Scientist: The starting design is an antibody Fv against a DUF3562 domain-containing protein from Mycobacteriaceae.

Target: MAAKTEEQVFTEIETRLTAKFADLPPARVTTVIDGARQQFAGSPIRDFVPLLVERRAEQELARLLADDAAR

Starting design: VH: EVQLVQSGAEVKKPGSSVKVSCKASGGSFSRHLISWVRQAPGQGLEWMGVINLRYEILNYAQKFQGRVTITADESTSTAYMELSSLRSEDTAVYYCARDGPYAEQFGFLYWGQGTLVTVSS VL: NFMLTQPHSVSESPGKTVTISCTRSSGDITSNSVQWYQQRPGSAPTTVIYENNKRPSGVPDRFSGSIDSSSNSASLTISGLKTEDEADYYCQSFDSSVPDYVFGGGTKLTVL

A model of the two together, with the target as the first chain:
Amino acid sequence: MAAKTEEQVFTEIETRLTAKFADLPPARVTTVIDGARQQFAGSPIRDFVPLLVERRAEQELARLLADDAAR
Amino acid sequence: EVQLVQSGAEVKKPGSSVKVSCKASGGSFSRHLISWVRQAPGQGLEWMGVINLRYEILNYAQKFQGRVTITADESTSTAYMELSSLRSEDTAVYYCARDGPYAEQFGFLYWGQGTLVTVSS
Amino acid sequence: NFMLTQPHSVSESPGKTVTISCTRSSGDITSNSVQWYQQRPGSAPTTVIYENNKRPSGVPDRFSGSIDSSSNSASLTISGLKTEDEADYYCQSFDSSVPDYVFGGGTKLTVL
Repeated sequence: MAAKTEEQVFTEIETRLTAKFADLPPARVTTVIDGARQQFAGSPIRDFVPLLVERRAEQELARLLADDAAR
Repeated sequence: EVQLVQSGAEVKKPGSSVKVSCKASGGSFSRHLISWVRQAPGQGLEWMGVINLRYEILNYAQKFQGRVTITADESTSTAYMELSSLRSEDTAVYYCARDGPYAEQFGFLYWGQGTLVTVSS
Repeated sequence: NFMLTQPHSVSESPGKTVTISCTRSSGDITSNSVQWYQQRPGSAPTTVIYENNKRPSGVPDRFSGSIDSSSNSASLTISGLKTEDEADYYCQSFDSSVPDYVFGGGTKLTVL
């Protein structure tokens, strides 16, 4: 299979997380993903960055959803 | 309910190759990292490499670079490790191991049962 | 390129507490998380600690993990020792510069 560009990979991440966290505003999902991307922007292991971003963003989105339910 | 089931024991001659399979069940195969780890008799654990097809991750430990090939088939949820140019010191139990869905750091939550590969003449 | 150093063996009596150390040779122990694996004779490893101090489901709370930045080390502590705790224990971390999954050499725990 031809290699995906980094932007194609992040587009897929945004699509998956927006669908999984449909109870949150889509803009919040995008903001959380962008924040995670900044945290790993300087990582020397570029191959792992998309996995790290999706995991970090998913944890943060789950936390935000749980916080909203508790309020 | 997460299970990693490996192929059976193998006896190989020096200079040949071995290919071990690891079938994952009870979860989303595409989300997770699968690593291969070996353990020679009476020795410790030694990481060989890691794969994930969704994120296009494939990395080998330097010691095995050039001799190890790790592949995966998402349609069967199966990872494979092939080690070529076998020597007697490659006699070991070979494990596949998987990370967890929520771990942020690189480590393993689930281990296969192990596959004994014996290299003898 | 770092190593993780563990004592070769430790022993302690049932009901007591043991601590197994895992010292990182270069760079900071805090740079990546530390995992701990238990391996009973003849069995595959199982995970008892991940992300420094978290327990997978089913691991009793008498297993705990900690980090000591001043000695550049991680520790596995097992309280209320039971005979079934007799096993080999491995620490593991990640070297993001290579990349590499780095295991300690292992510690044989004997419960007298």

How does it sit?

Colleague: Numbering each chain sequentially, heavy Leu33, Tyr55, Ile57 and Phe106 cover a hydrophobic helical patch made of target Phe48, Pro50, Leu51 and Leu52. Heavy Asp99, Glu104 and Arg31 form salt bridges with target Arg55, Arg56 and Glu58 respectively, and CDR-L3 rests on target Ile45. All structures and binding effects here are computed, not measured.

Scientist: Is binding worse or better with heavy Asp99→Gln?

Colleague: Far worse, by prediction. This CDR-H3 aspartate pairs with target Arg55. Glutamine lacks the charge, which may be why the mutant has no reliable pose.

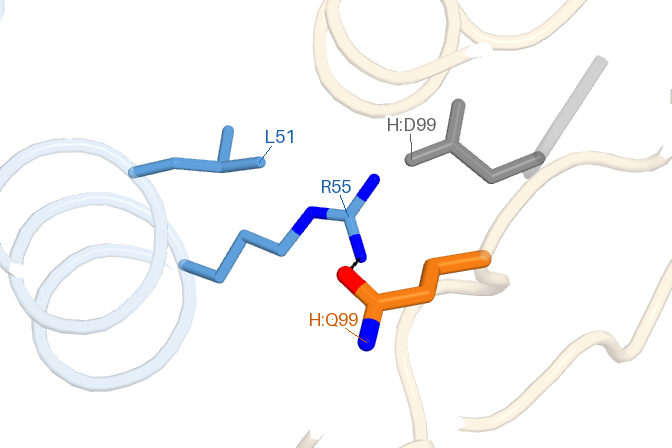
Heavy Asp99→Gln near target Leu51 and Arg55, with the old side chain gray, the new orange and target residues blue. These views use one predicted model apiece and draw its polar contacts as dashes; some don't hold up in repeat predictions, and the text doesn't count them.

Scientist: After heavy Leu33→Tyr + Tyr55→Phe + Ala103→Val, how well does it bind?

Colleague: Probably far less well, and its placement is uncertain. Heavy Leu33 in CDR-H1 lies against target Leu51, heavy Tyr55 in CDR-H2 hydrogen-bonds to target Glu54, and heavy Ala103 grazes target Arg55. Crowding or the missing hydroxyl could be responsible.

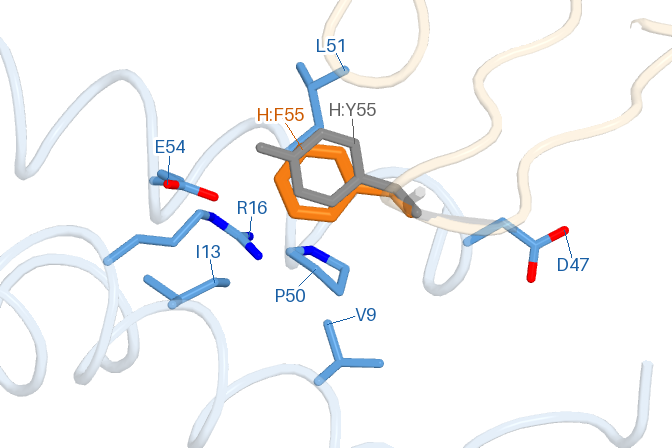
Heavy Tyr55→Phe, overlaid on the earlier pose, near target Pro50, Leu51 and Glu54.

Scientist: Is heavy Leu33→His + Tyr55→Leu + Ala103→Thr favourable?

Colleague: No, it is predicted to be strongly unfavourable, with no dependable pose. Two side chains covering target Leu51 change, one turning polar and one losing its ring, but no single swap can be blamed.

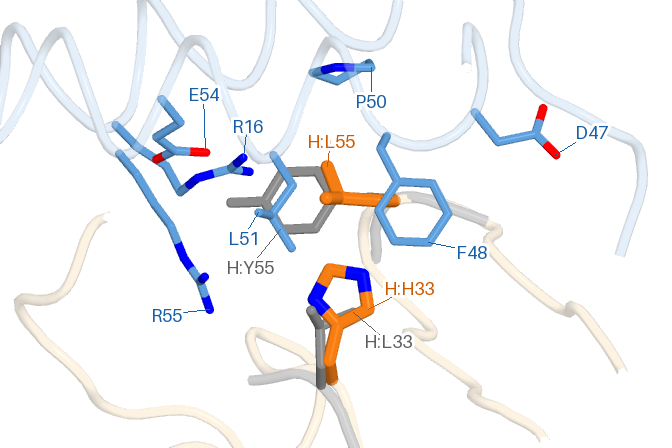
Heavy Tyr55→Leu + Leu33→His, overlaid on the earlier pose, near target Leu51 and Glu54.

Scientist: Would heavy Asp99→Thr help or hurt?

Colleague: Hurt badly, in the model, leaving no convincing fit. Threonine is short and polar but cannot form the salt bridge to target Arg55.

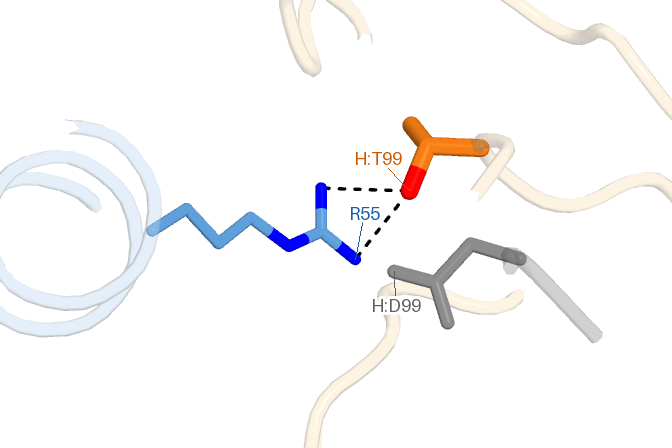
Heavy Asp99→Thr beside target Arg55.

Scientist: Is heavy Asp99→Pro likely to make it stickier?

Colleague: No, it is expected to be much less sticky, with no settled pose. Proline removes the same charge and may also distort the loop.

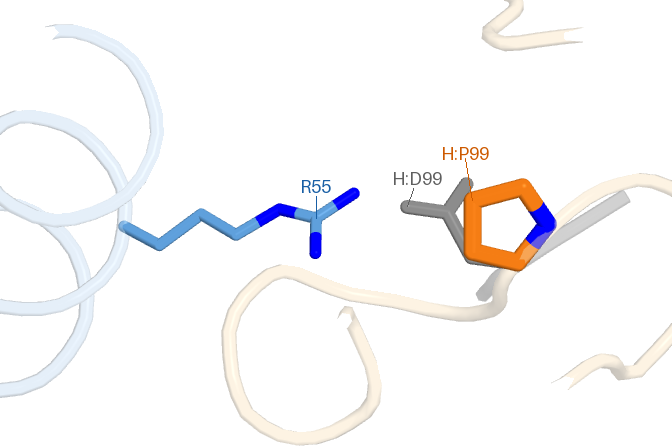
Heavy Asp99→Pro, overlaid on the earlier pose, beside target Arg55.

Scientist: Is binding worse or better with heavy Tyr55→Thr?

Colleague: Far worse, as computed, and the pose is doubtful. Tyrosine covers target Pro50 and Leu51 while bonding to Glu54; threonine is probably too short for either job.

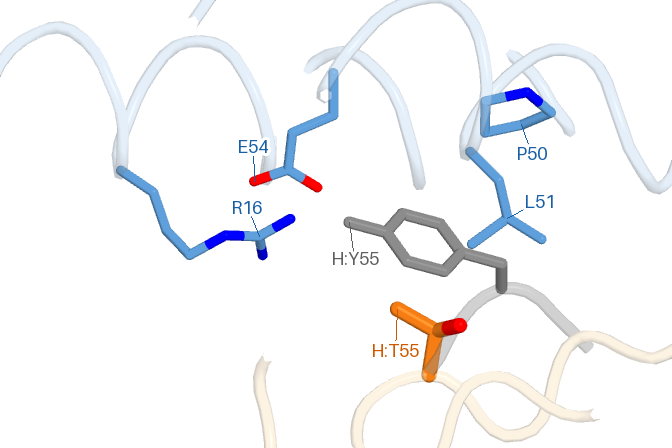
Heavy Tyr55→Thr near target Pro50, Leu51 and Glu54.

Scientist: How well does it bind after heavy Tyr55→Thr + Asn59→Pro + Gly100→Arg?

Colleague: Probably far less well, with no clear placement. Beforehand, heavy Asn59 only skims target Asp47 and Phe48, and heavy Gly100 skims target Arg55. The threonine swap is harmful alone, so the other swaps' effects stay hidden.

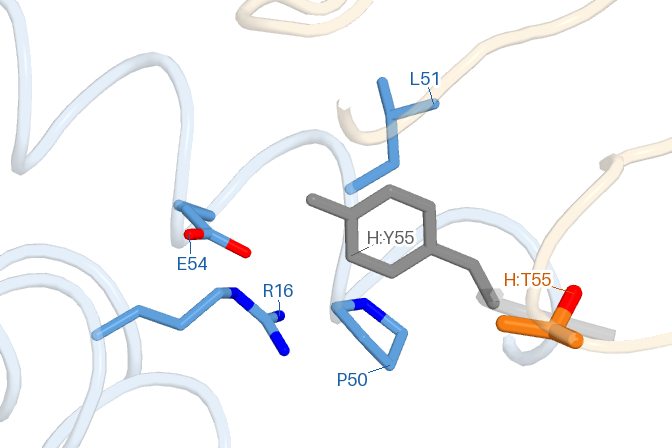
Heavy Tyr55→Thr, overlaid on the earlier pose, near target Pro50, Leu51 and Glu54.

Scientist: Is heavy Glu56→Gln a favourable change?

Colleague: No, the prediction is strongly unfavourable, without a trustworthy pose. This CDR-H2 glutamate hardly reaches target Ala3 and Lys4, so the contacts don't explain it.

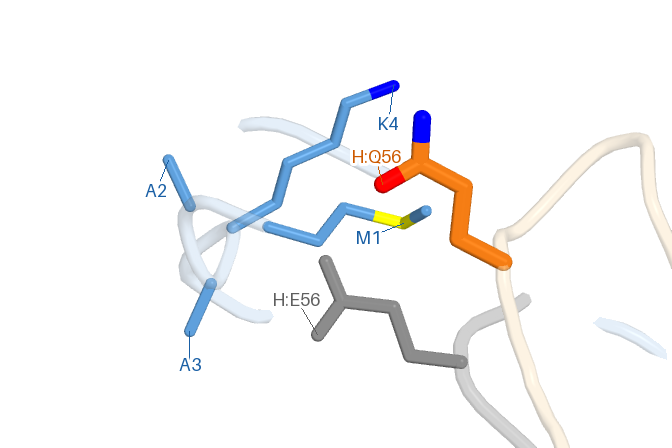
Heavy Glu56→Gln near target Ala3 and Lys4.

Scientist: Would heavy Tyr102→Leu help or hurt?

Colleague: Help, by prediction, and this becomes the working design. The CDR-H3 tyrosine only brushes target Gln59, whereas leucine makes a backbone hydrogen bond to target Arg55. Heavy Asn59 also gains a hydrogen bond to target Asp47, suggesting that the loops settle differently.

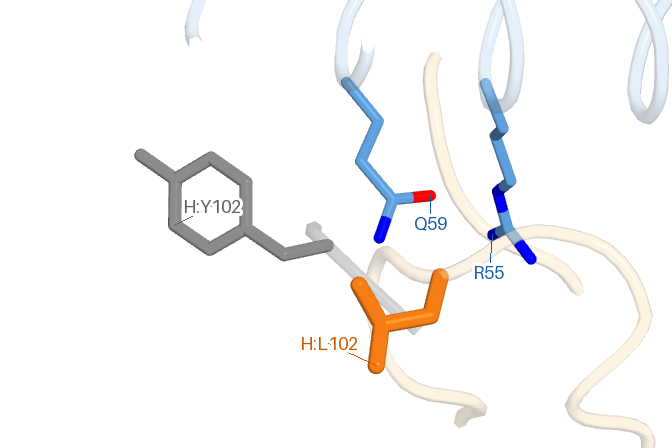
Heavy Tyr102→Leu near target Arg55 and Gln59.

Scientist: Is heavy Leu33→Glu + Glu104→Phe + Phe106→Trp likely to make it stickier?

Colleague: No, it is modelled as much less sticky, with no reliable fit. In the working design, heavy Leu33 contacts target Phe48 and Leu51, heavy Glu104 meets target Phe40 and pairs with Arg56, and heavy Phe106 covers target Ile45, Phe48 and Leu52. A buried charge, a lost salt bridge and extra bulk could each contribute.

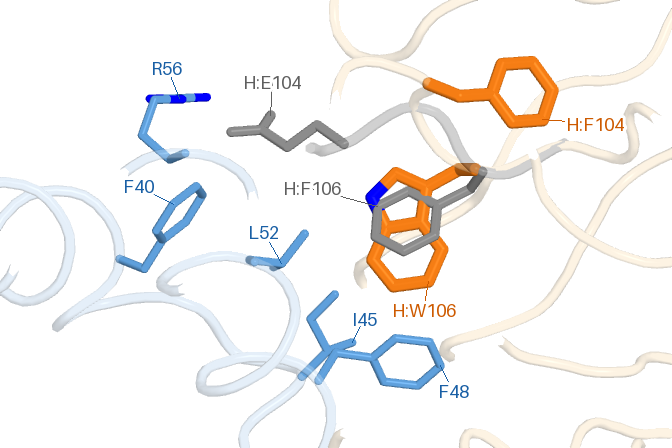
Heavy Phe106→Trp + Glu104→Phe, overlaid on the earlier pose, near target Phe48, Leu52 and Arg56.

Scientist: Is binding worse or better with heavy Gly100→Leu?

Colleague: Far worse in the prediction, with an uncertain pose. This CDR-H3 glycine makes a backbone hydrogen bond to target Arg55. Leucine could in principle do the same, so the contacts leave the loss unexplained.

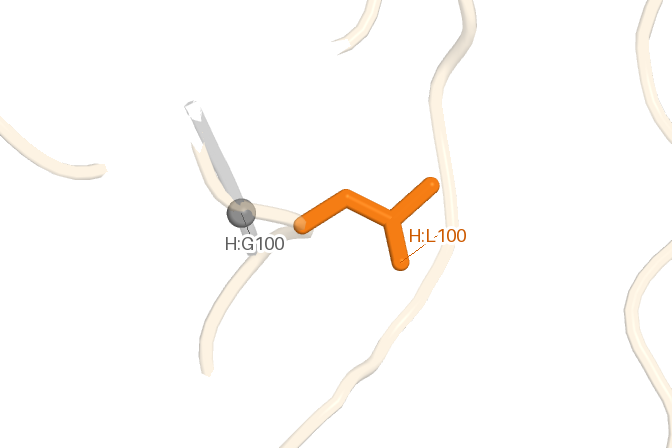
Heavy Gly100→Leu, with no target residue near enough to draw.

Scientist: After heavy Phe106→Ile, how well does it bind?

Colleague: Probably far less well. Isoleucine at this CDR-H3 position keeps target Phe48 but loses Ile45 and Leu52. Heavy Ile57 also leaves target Leu51, and light Pro99 leaves target Phe48. The broad ring seems to fill this patch better.

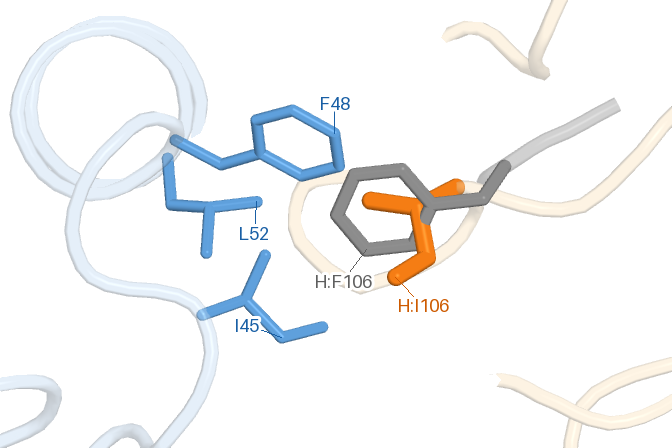
Heavy Phe106→Ile near target Ile45, Phe48 and Leu52.

Scientist: Is heavy Phe106→Tyr favourable?

Colleague: No, it is computed to be strongly unfavourable, with no convincing pose. The ring remains, but its added hydroxyl may lack room or a polar partner among those hydrophobic residues.

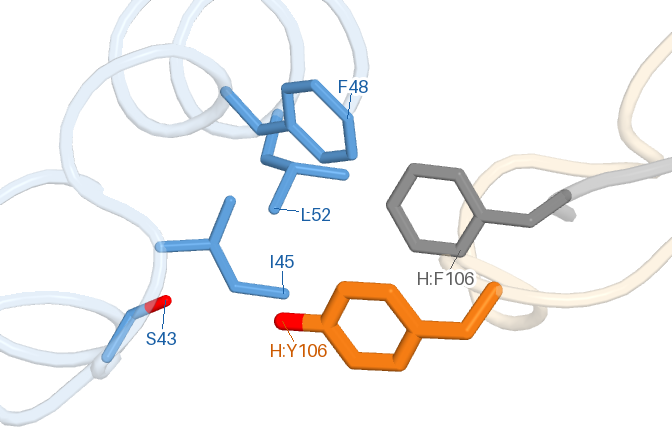
Heavy Phe106→Tyr near target Ser43, Ile45, Phe48 and Leu52.

Scientist: Would heavy Glu56→Ala help or hurt?

Colleague: Help, the model predicts, so it joins the working design. Glutamate by now lies against target Lys4, while alanine just grazes target Met1 and Lys4. Heavy Arg54 gains a backbone hydrogen bond to target Lys4, and heavy Tyr55 reaches target Ile13. Given glutamine's poor result, small size may matter more than losing the charge.

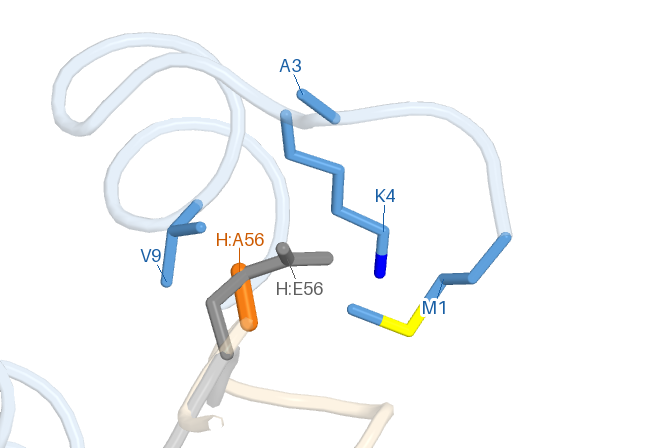
Heavy Glu56→Ala near target Met1 and Lys4.

Scientist: Is heavy Gly100→Leu + heavy Ala103→Ser + light Ser96→Phe likely to make it stickier?

Colleague: Yes, it is predicted to be stickier, and all three swaps carry forward. Heavy Leu100 keeps the backbone hydrogen bond to target Arg55, and heavy Ser103 adds one where alanine hardly made contact. Light Phe96 rests on target Ile45, which serine only skimmed. Heavy Glu104 shifts its packing from target Phe40 to Leu52 and Arg56, heavy Leu102 loses its backbone bond, and heavy Phe106 leaves target Ile45. Heavy Gly100→Leu is harmful alone, so context apparently matters, but no one swap earns the credit.

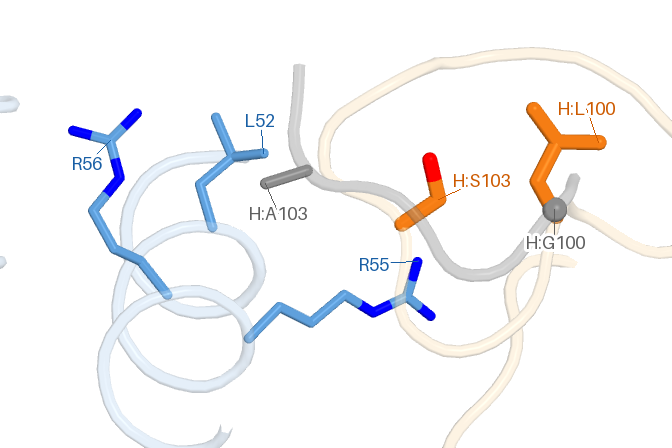
Heavy Ala103→Ser + Gly100→Leu with target Leu52, Arg55 and Arg56.

Scientist: Is binding worse or better with heavy Leu102→Tyr?

Colleague: Neither; predicted binding is about unchanged, and leucine stays. It now only brushes target Arg55 and Gln59, and tyrosine likewise brushes Arg55. With its backbone bond already gone, this position seems to matter less.

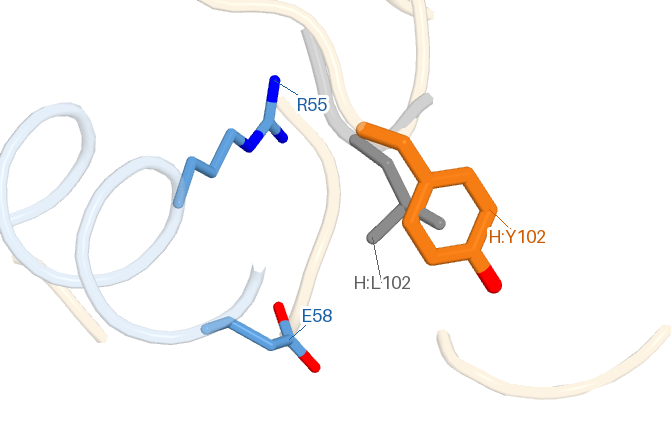
Heavy Leu102→Tyr near target Arg55 and Glu58.

Scientist: After heavy Leu33→Val, how well does it bind?

Colleague: Probably far less well. The shorter valine scarcely reaches target Leu51, which leucine covers. Heavy Arg31 and Arg54 lose backbone hydrogen bonds to target Arg55 and Lys4 respectively, suggesting a wider shift, although light Phe96 picks up target Leu52.

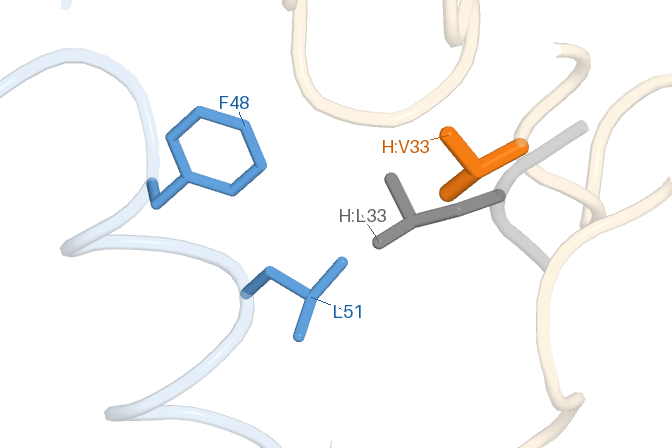
Heavy Leu33→Val near target Phe48 and Leu51.

Scientist: Is heavy Leu53→Trp + Asn59→Lys + Leu102→Asp favourable?

Colleague: It is predicted to be neutral, so the working design stands. In CDR-H2, heavy Trp53 lies against target Met1 and Lys4, where leucine hardly reached. Heavy Lys59 replaces the hydrogen bond to target Asp47 with a salt bridge and keeps contact with Phe48. Heavy Asp102 remains peripheral. The contacts don't explain why there is no net gain.

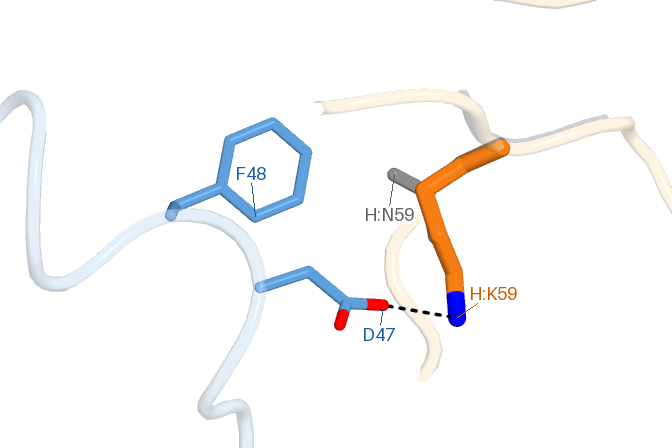
Heavy Asn59→Lys near target Asp47 and Phe48.

Scientist: Which design is best overall?

Colleague: The one carrying heavy Glu56→Ala + Gly100→Leu + Tyr102→Leu + Ala103→Ser and light Ser96→Phe. It is predicted to bind far better than the start, with a confidently modelled interface.

Final design: VH: EVQLVQSGAEVKKPGSSVKVSCKASGGSFSRHLISWVRQAPGQGLEWMGVINLRYAILNYAQKFQGRVTITADESTSTAYMELSSLRSEDTAVYYCARDLPLSEQFGFLYWGQGTLVTVSS VL: NFMLTQPHSVSESPGKTVTISCTRSSGDITSNSVQWYQQRPGSAPTTVIYENNKRPSGVPDRFSGSIDSSSNSASLTISGLKTEDEADYYCQSFDFSVPDYVFGGGTKLTVL

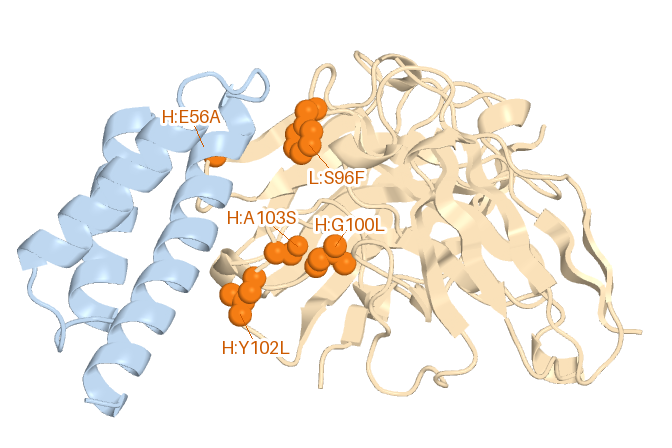
The final complex, with the target pale blue, the binder pale orange and side chains that differ from the start as orange spheres.

Scientist: What does this target want from a binder?

Colleague: The predictions favour closely fitted cover for target Phe48, Leu51 and Leu52: leucine at heavy 33, phenylalanine at heavy 106, and tyrosine at heavy 55, which also bonds to target Glu54. For target Arg55, they favour aspartate at heavy 99, accompanied by backbone hydrogen bonds from CDR-H3. Heavy Glu104 and Arg31 supply further salt bridges, though neither is tested alone.

At the edges, they favour a small alanine at heavy 56 and, as a set, heavy Leu100, heavy Ser103 and light Phe96. With that set present, heavy 102 accepts leucine or tyrosine. They argue against removing the charge at heavy 99, shortening heavy 33 or 55, shrinking heavy 106 or giving it a hydroxyl, placing glutamine at heavy 56, and introducing heavy Leu100 by itself.